Scientist: What is the target?

Colleague: A RelE/ParE family toxin from a type II toxin-antitoxin system in Micrococcales. The site spans exposed strand residues, the helices beside them and nearby loops.

Scientist: The binder is an antibody Fv, numbered sequentially along each chain.

The target sequence is: MTTNQNWDVQVLPTAAKTMKKLDPQVLRRIRKDINQLRTVEEPWKACKALSGPLAGYWRRRVGDYRLIMYFERNQLVIVLTDVGHRSSIYS

The starting design is: VH: EVQLVQSGAEVKKPGSSVKVSCKASGYELGYVYNHWVRQAPGQSLEWIGYIHPLLDILDYNQKFKNRATLTVDNPTNTAYMELSSLRSEDTAFYYCVNKILDDRYWGQGTLVTVSS VL: DIQLTQSPSTLSASVGDRVTITCRASESVLGSLANYLTWFQQKPGKAPKLLMYAASYLGSGVPSRFSGSGSGTEFTLTISSLQPDDFATYYCQQSRKIPHSFGQGTKVEVK

Folding the sequences together gives this model.
Amino acid sequence: MTTNQNWDVQVLPTAAKTMKKLDPQVLRRIRKDINQLRTVEEPWKACKALSGPLAGYWRRRVGDYRLIMYFERNQLVIVLTDVGHRSSIYS
Amino acid sequence: EVQLVQSGAEVKKPGSSVKVSCKASGYELGYVYNHWVRQAPGQSLEWIGYIHPLLDILDYNQKFKNRATLTVDNPTNTAYMELSSLRSEDTAFYYCVNKILDDRYWGQGTLVTVSS
Amino acid sequence: DIQLTQSPSTLSASVGDRVTITCRASESVLGSLANYLTWFQQKPGKAPKLLMYAASYLGSGVPSRFSGSGSGTEFTLTISSLQPDDFATYYCQQSRKIPHSFGQGTKVEVK
Repeated sequence: MTTNQNWDVQVLPTAAKTMKKLDPQVLRRIRKDINQLRTVEEPWKACKALSGPLAGYWRRRVGDYRLIMYFERNQLVIVLTDVGHRSSIYS
Repeated sequence: EVQLVQSGAEVKKPGSSVKVSCKASGYELGYVYNHWVRQAPGQSLEWIGYIHPLLDILDYNQKFKNRATLTVDNPTNTAYMELSSLRSEDTAFYYCVNKILDDRYWGQGTLVTVSS
Repeated sequence: DIQLTQSPSTLSASVGDRVTITCRASESVLGSLANYLTWFQQKPGKAPKLLMYAASYLGSGVPSRFSGSGSGTEFTLTISSLQPDDFATYYCQQSRKIPHSFGQGTKVEVK
């Protein structure tokens, strides 16, 4: 993997709480995915932009889980706001 | 309200190790990148590495990869930087640094002096 | 590794002067949206303080007399009218690539 970017990833307490309760193998997959995402030049291009009440937020899939985030482009920060199973989180 | 408080100054002999602590209040260290930076007296700053506990991310400046160890103890909300095989060149102020959105929070610095 | 070179190394100035400090990177620090370049101010015995991020954005609480410009490999920090509180050492830092690195510093001192 070529490291062309170095986005800081900040995990809000709601998402962090969910991540701490995940099965270890699921958490490992999510960690790997985030670690890959933070190295790309334009991470939103690998995510789905959300609309309506969630306009300005983005979704990324990891197996049956969804990651909800936004991008602080001036600070080069990815803010992970929510993590949840696809059956219980907005998609 | 966010505050980083580091352990006190240390005097060490060459070949020994030092472990500097950085206790945070007002924020959870486990959810952010915890950086360590050093500055030899009268010199510029040098990045040592960072750790992100929740994401299991750990990167070192290659210069320190075999000698530095970064950890975070989540229950005490304390970050640690351990540097082994100390040399006189390692005499420096050591800082913990957290980036929280637009802000940078620095510990007060810990002077580590390496002398025989 | 990306090396940062600041100029001048030392600058003598008087209150009210316009001060310009340059930072040159050995390779581009420009990402897709922003330059991965930060400016810090440091006074003796103190930890560095954030001045500018992403080359041109003011840190919280930083006076508007500070401004930053440049892109890619060349950057400037400008103090439009130097104040007594501005005598300090200034560092640029890049976070485009690991290892993160700092310029050697520019000391602004009383003429």

How does it sit?

Colleague: VH covers the target's strand around Val9 and the helix bearing Arg31, while VL meets the loops around Glu41 and Asn74. All structures and outcomes here are computed, with no affinity measurements behind them.

Scientist: The first trial swaps VH Leu54 to Phe in CDR-H2 and VH Leu101 to Val in CDR-H3. What happens?

Colleague: The prediction is about level, so the start remains the working design. Phe54 keeps leucine's contact with target Met19 and its backbone hydrogen bond to Arg31, but trades Val11 and Ala16 for Ile30 and Ile34. Val101 replaces packing against target Gln10 with a backbone hydrogen bond.

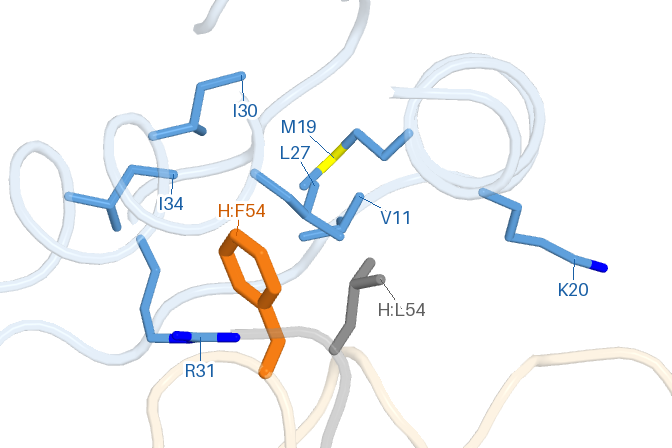
VH Leu54 to Phe near target Val11, Met19, Ile30 and Ile34, with the old side chain gray, the new one orange and target residues blue. Here and below, any dashes link polar atoms that lie close in one sampled model; the description keeps to bonds found in a majority of the models.

Scientist: What about VL Tyr57 to Gln, in CDR-L2?

Colleague: The calculation has no real preference, and tyrosine stays. Glutamine still rests against target Asn74 but loses the hydrogen bond, which suggests that bond contributes little.

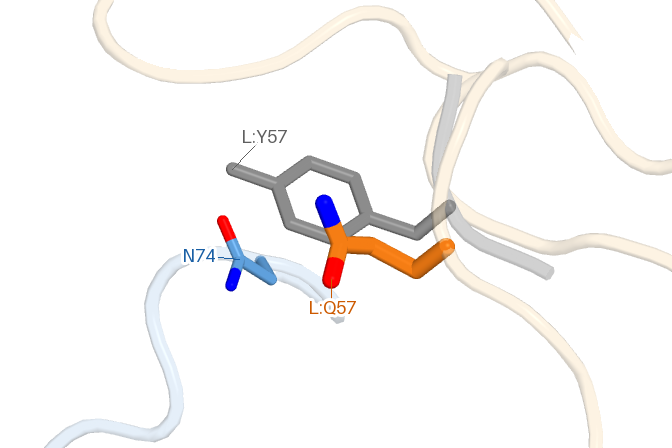
VL Tyr57 to Gln beside target Asn74.

Scientist: Next are VH Ile100 to Gln and, in CDR-L3, VL Arg96 to His.

Colleague: The pair comes out ahead in the prediction and enters the working design. VH position 100 only grazes target Gln10 either way. His96 gives up arginine's salt bridge with target Glu41 and just brushes Asn4 and Gln5. Elsewhere, VH Lys99 gains packing on target Asp8, and VL Ala34 on Leu76. These contacts don't clearly explain the gain, and neither swap can take sole credit.

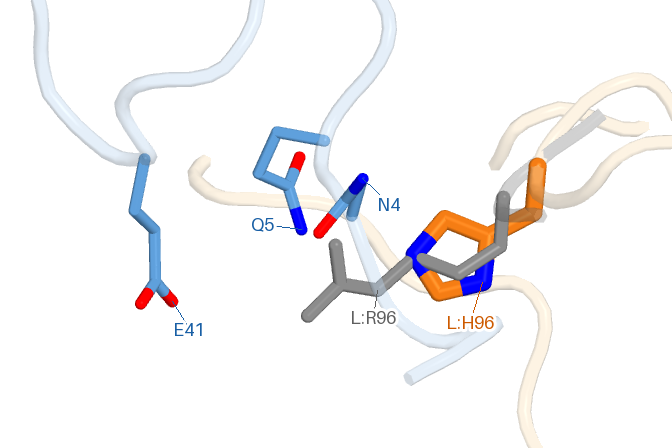
VL Arg96 to His with target Asn4, Gln5 and Glu41.

Scientist: And VH Leu55 to Gln with VL Gly31 to Ser, in CDR-L1?

Colleague: That is a large predicted loss, and both are dropped. No reliable binding arrangement emerges. Leu55 sits against target Val9, Val11 and Ile34, whereas Gly31 hardly reaches Gln5. A polar amide on that greasy patch is the likelier problem, though the swaps aren't tested apart.

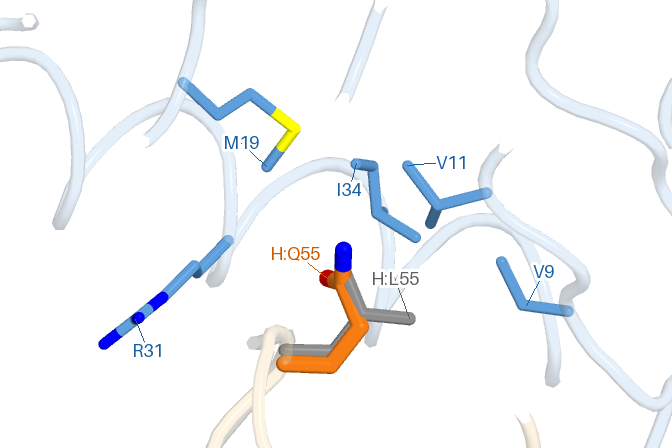
VH Leu55 to Gln among target Val9, Val11 and Ile34.

Scientist: How does VH Asp56 to Trp fare?

Colleague: It is disfavored by the calculation, so aspartate stays. Both lie against target Arg31, but tryptophan presumably forfeits the attraction between an acid and that positive side chain.

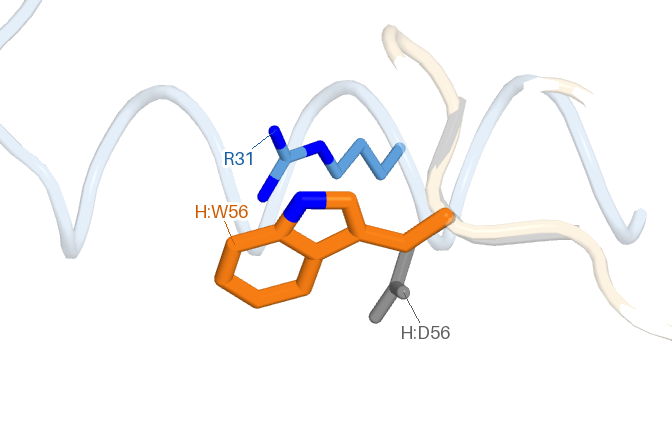
VH Asp56 to Trp beside target Arg31.

Scientist: Now VH Leu54 to Asn, together with VL Tyr57 to Gln.

Colleague: They fall far behind in the prediction and are discarded. The model cannot place the antibody with confidence. Since Gln57 alone is neutral in the starting design, suspicion falls on Asn54, a poor substitute for leucine against target Val11, Ala16 and Met19. The earlier tolerance of phenylalanine also fits a need for a hydrophobic side chain.

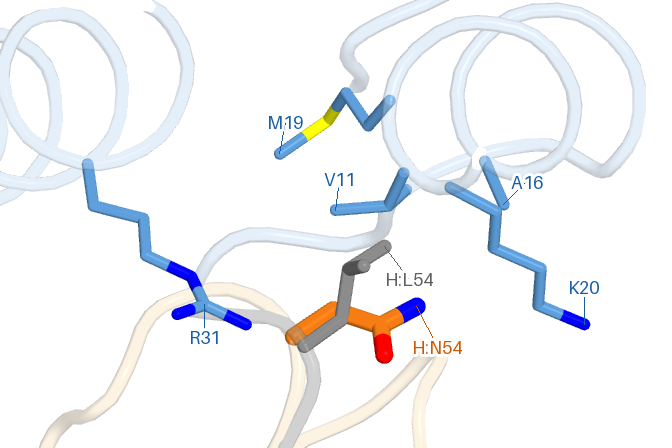
VH Leu54 to Asn near target Val11, Ala16 and Met19.

Scientist: What comes of VH Asp56 to Glu plus VL Ala54 to Asn, in CDR-L2?

Colleague: Together they are predicted to improve binding, and both join the working design. Glutamate, one carbon longer, adds a salt bridge to the packing against target Arg31. VL Asn54 settles against target Gln75, where alanine only skims Asn74. Either swap could contribute.

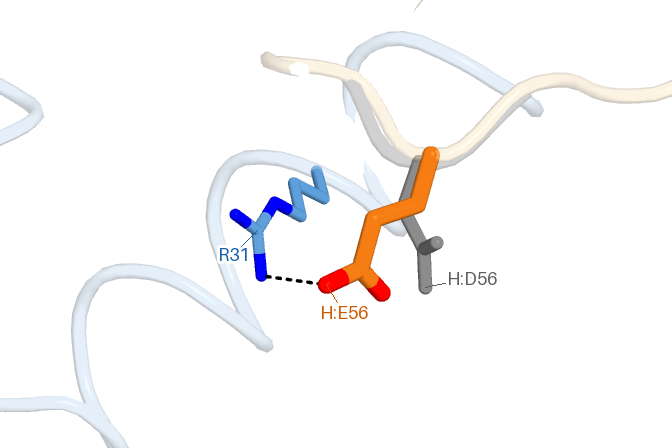
VH Asp56 to Glu beside target Arg31.

Scientist: Suppose VH Glu56 goes back to Asp, with VL Ser32 to Glu.

Colleague: That variant is far inferior by the score and is set aside. Asp56 loses the salt bridge with target Arg31. Ser32 hydrogen-bonds through its backbone to target Gln5 and also bonds to the backbone of Glu41, but Glu32 makes neither bond and scarcely meets Glu41.

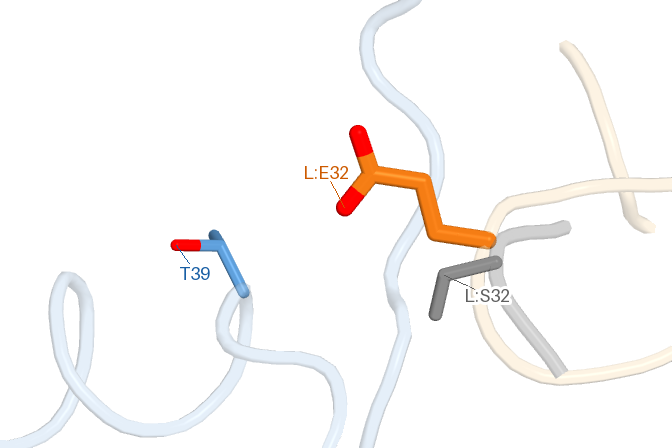
VL Ser32 to Glu near target Thr39, with the old binder laid onto the new pose.

Scientist: And VL Ser32 to Glu alone?

Colleague: It is predicted to impair binding, so serine stays. The bond to target Gln5 disappears, and the new acid sits close to target Glu41 and Glu42, where like charges probably repel. The setback is smaller than with Asp56 included, which supports a real contribution from VH Glu56.

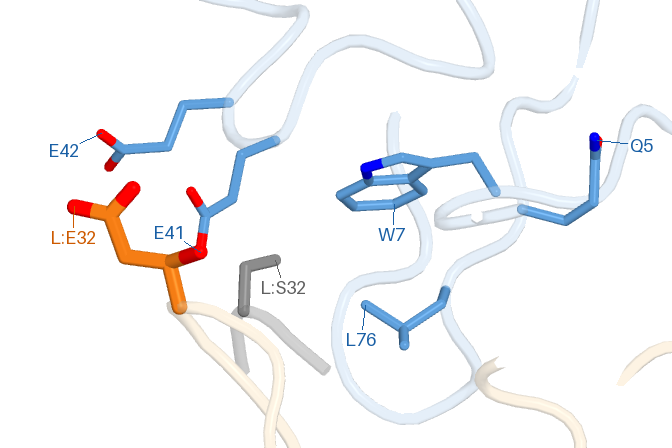
VL Ser32 to Glu with target Gln5, Glu41 and Glu42.

Scientist: Then VL Ser32 to Arg, with VH Tyr31 to Pro in CDR-H1?

Colleague: This pair comes out behind in the prediction, and neither is kept. Arg32 forms a salt bridge with target Glu41 but loses serine's hydrogen bonds. Pro31 touches target Val11 and Ala16, where tyrosine covers Pro13 and Ala16. Proline may share the blame, but both large, charged replacements lose the Gln5 bond, hinting that a small polar residue fits VL position 32 better.

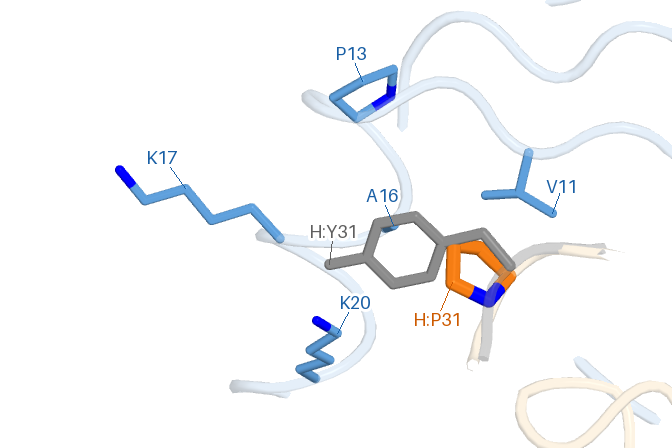
VH Tyr31 to Pro near target Val11, Pro13 and Ala16.

Scientist: What does VL Tyr36 to Asp do, in CDR-L1?

Colleague: It brings a predicted gain and becomes part of the working design. Tyrosine hydrogen-bonds to target Gln5 and the Asn6 backbone and leans on Leu76. Aspartate exchanges all that for a hydrogen bond to target Asn74, while VL Ser32 picks up packing against Trp7. The shorter side chain may let the loop seat more closely.

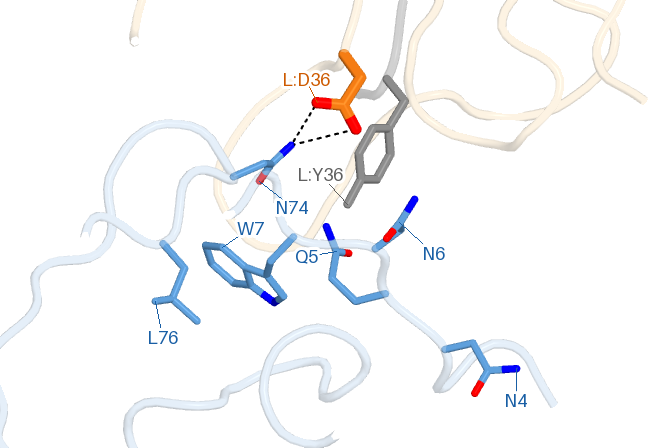
VL Tyr36 to Asp with target Gln5, Asn6, Trp7, Asn74 and Leu76.

Scientist: How about VH Leu55 to Asp and VH Lys99 to His?

Colleague: The calculation strongly disfavors them, so neither carries forward. No dependable complex is predicted. Aspartate would put a charge against target Val9 and Val11. Histidine, shorter and mostly neutral, is unlikely to preserve lysine's salt bridge with target Asp8 and hydrogen bond to Gln75. Either could account for the loss.

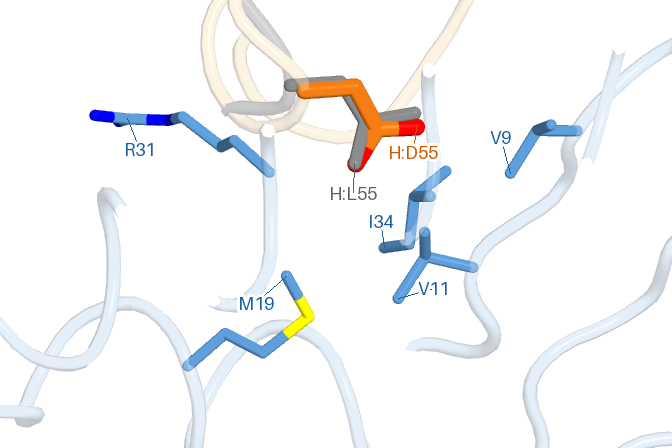
VH Leu55 to Asp near target Val9 and Val11, with the variant laid onto the earlier design's pose.

Scientist: Next is VL Ala34 to Leu, also in CDR-L1.

Colleague: Leucine is inferior by the score, and alanine stays. Both contact target Arg73 and make a backbone hydrogen bond to Asn74, so the contacts don't explain the drop. The extra bulk finds no new partner and might strain the loop.

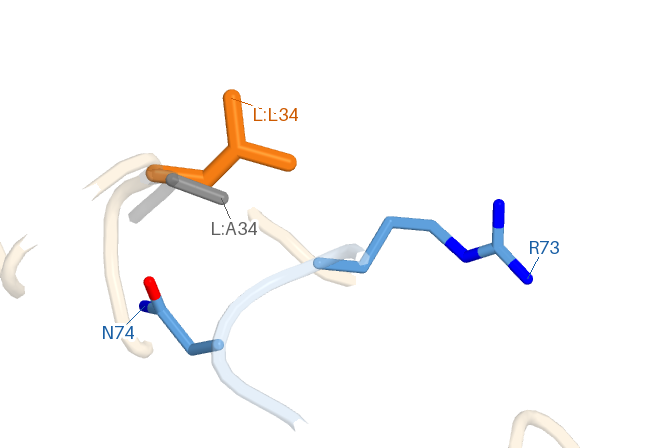
VL Ala34 to Leu beside target Arg73 and Asn74.

Scientist: And VH Glu56 to Arg?

Colleague: Binding is predicted to be greatly impaired, so glutamate remains. The salt bridge with target Arg31 gives way to neighboring positive charges, and VH Leu55 loses touch with target Val11. Charge seems to order this position: glutamate does best, neutral tryptophan trails aspartate, and arginine costs heavily.

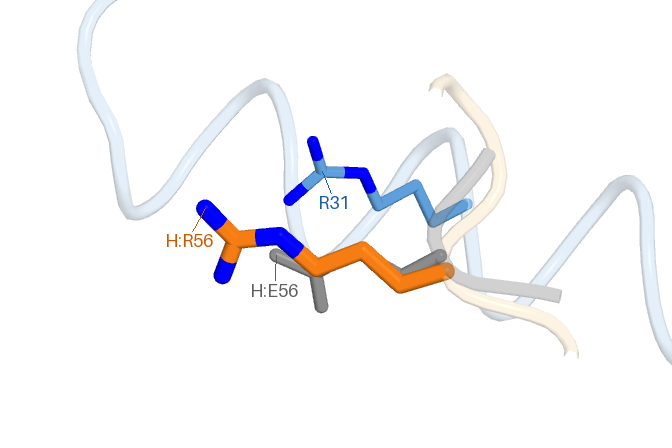
VH Glu56 to Arg beside target Arg31.

Scientist: What about VL Tyr53 to Ser, in the framework, with VL Asn54 to Lys?

Colleague: The prediction is essentially unchanged, as is the working design. Tyr53 and Asn54 both rest on target Arg73 at this stage. Ser53 makes no lasting contact, while Lys54 keeps the packing and adds a hydrogen bond to that arginine's backbone. The effects may cancel, or both may be small.

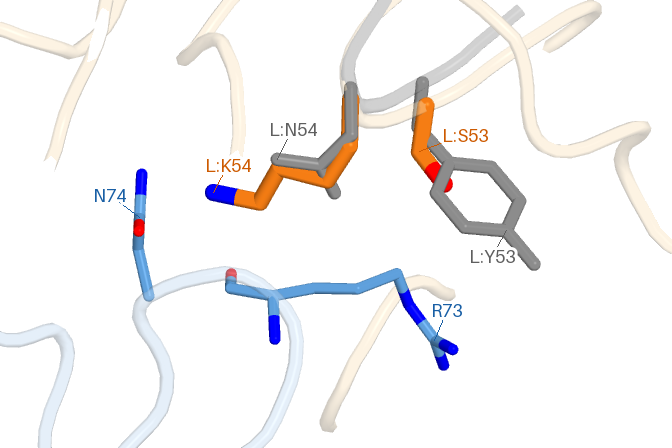
VL Asn54 to Lys and VL Tyr53 to Ser near target Arg73 and Asn74.

Scientist: And VH Leu55 to Trp with VL Ala34 to Tyr?

Colleague: The result is a predicted loss, and both are left out. Trp55 reaches beyond target Val9 and Val11 to Met19, Ile30, Arg31, Ile34 and Ile78, while Tyr34 keeps alanine's contacts. However, VH Leu54 loses target Ala16 and VL Leu33 loses Trp44, so the bulk may displace neighbors. Since leucine at VL position 34 is disfavored on its own, tryptophan need not be the cause.

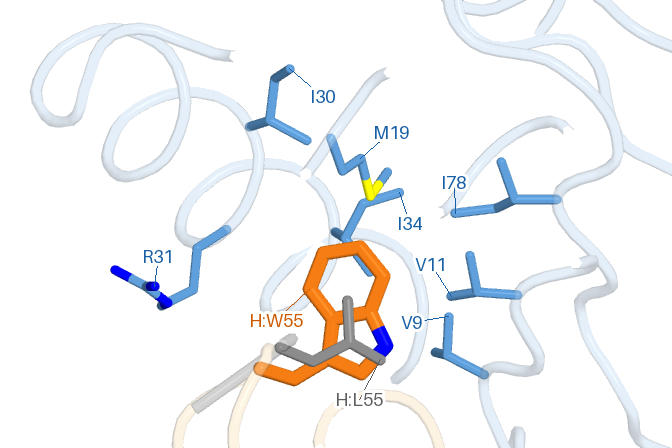
VH Leu55 to Trp among target Val9, Val11, Met19, Ile30, Ile34 and Ile78.

Scientist: Which design is best overall?

Colleague: The one carrying VH Asp56 to Glu and Ile100 to Gln, with VL Tyr36 to Asp, Ala54 to Asn and Arg96 to His. It comes out far ahead of the start in the prediction, with a confidently modelled interface.

Its sequence is: VH: EVQLVQSGAEVKKPGSSVKVSCKASGYELGYVYNHWVRQAPGQSLEWIGYIHPLLEILDYNQKFKNRATLTVDNPTNTAYMELSSLRSEDTAFYYCVNKQLDDRYWGQGTLVTVSS VL: DIQLTQSPSTLSASVGDRVTITCRASESVLGSLANDLTWFQQKPGKAPKLLMYNASYLGSGVPSRFSGSGSGTEFTLTISSLQPDDFATYYCQQSHKIPHSFGQGTKVEVK

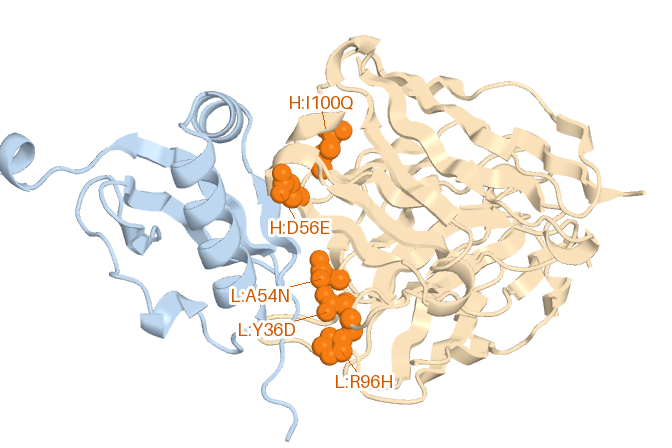
The whole final complex, with the target pale blue, the binder pale orange and side chains that differ from the start as orange spheres.

Scientist: So what does this target want from a binder?

Colleague: The predictions favor hydrophobic side chains at VH positions 54 and 55, where leucines cover target Val9, Val11, Ala16 and Met19. Beside them, VH Glu56 supplies an acid long enough to reach target Arg31. VH Lys99 and Asp102 pair with target Asp8 and Arg73 in the model, though neither is tested alone.

In VL, they favor compact residues in CDR-L1: Ser32 near target Gln5 and Glu41, Ala34 against Arg73, and Asp36 bonding to Asn74. Between the first two, VL Leu33 nestles against target Trp7, Trp44 and Phe71. VL positions 53, 54 and 57 look more forgiving.

The calculations argue against polar or charged residues on the hydrophobic patch, a positive charge facing target Arg31, an acid at VL position 32 and extra bulk at VL position 34. Here, matching charge and size appears to matter more than simply adding contacts.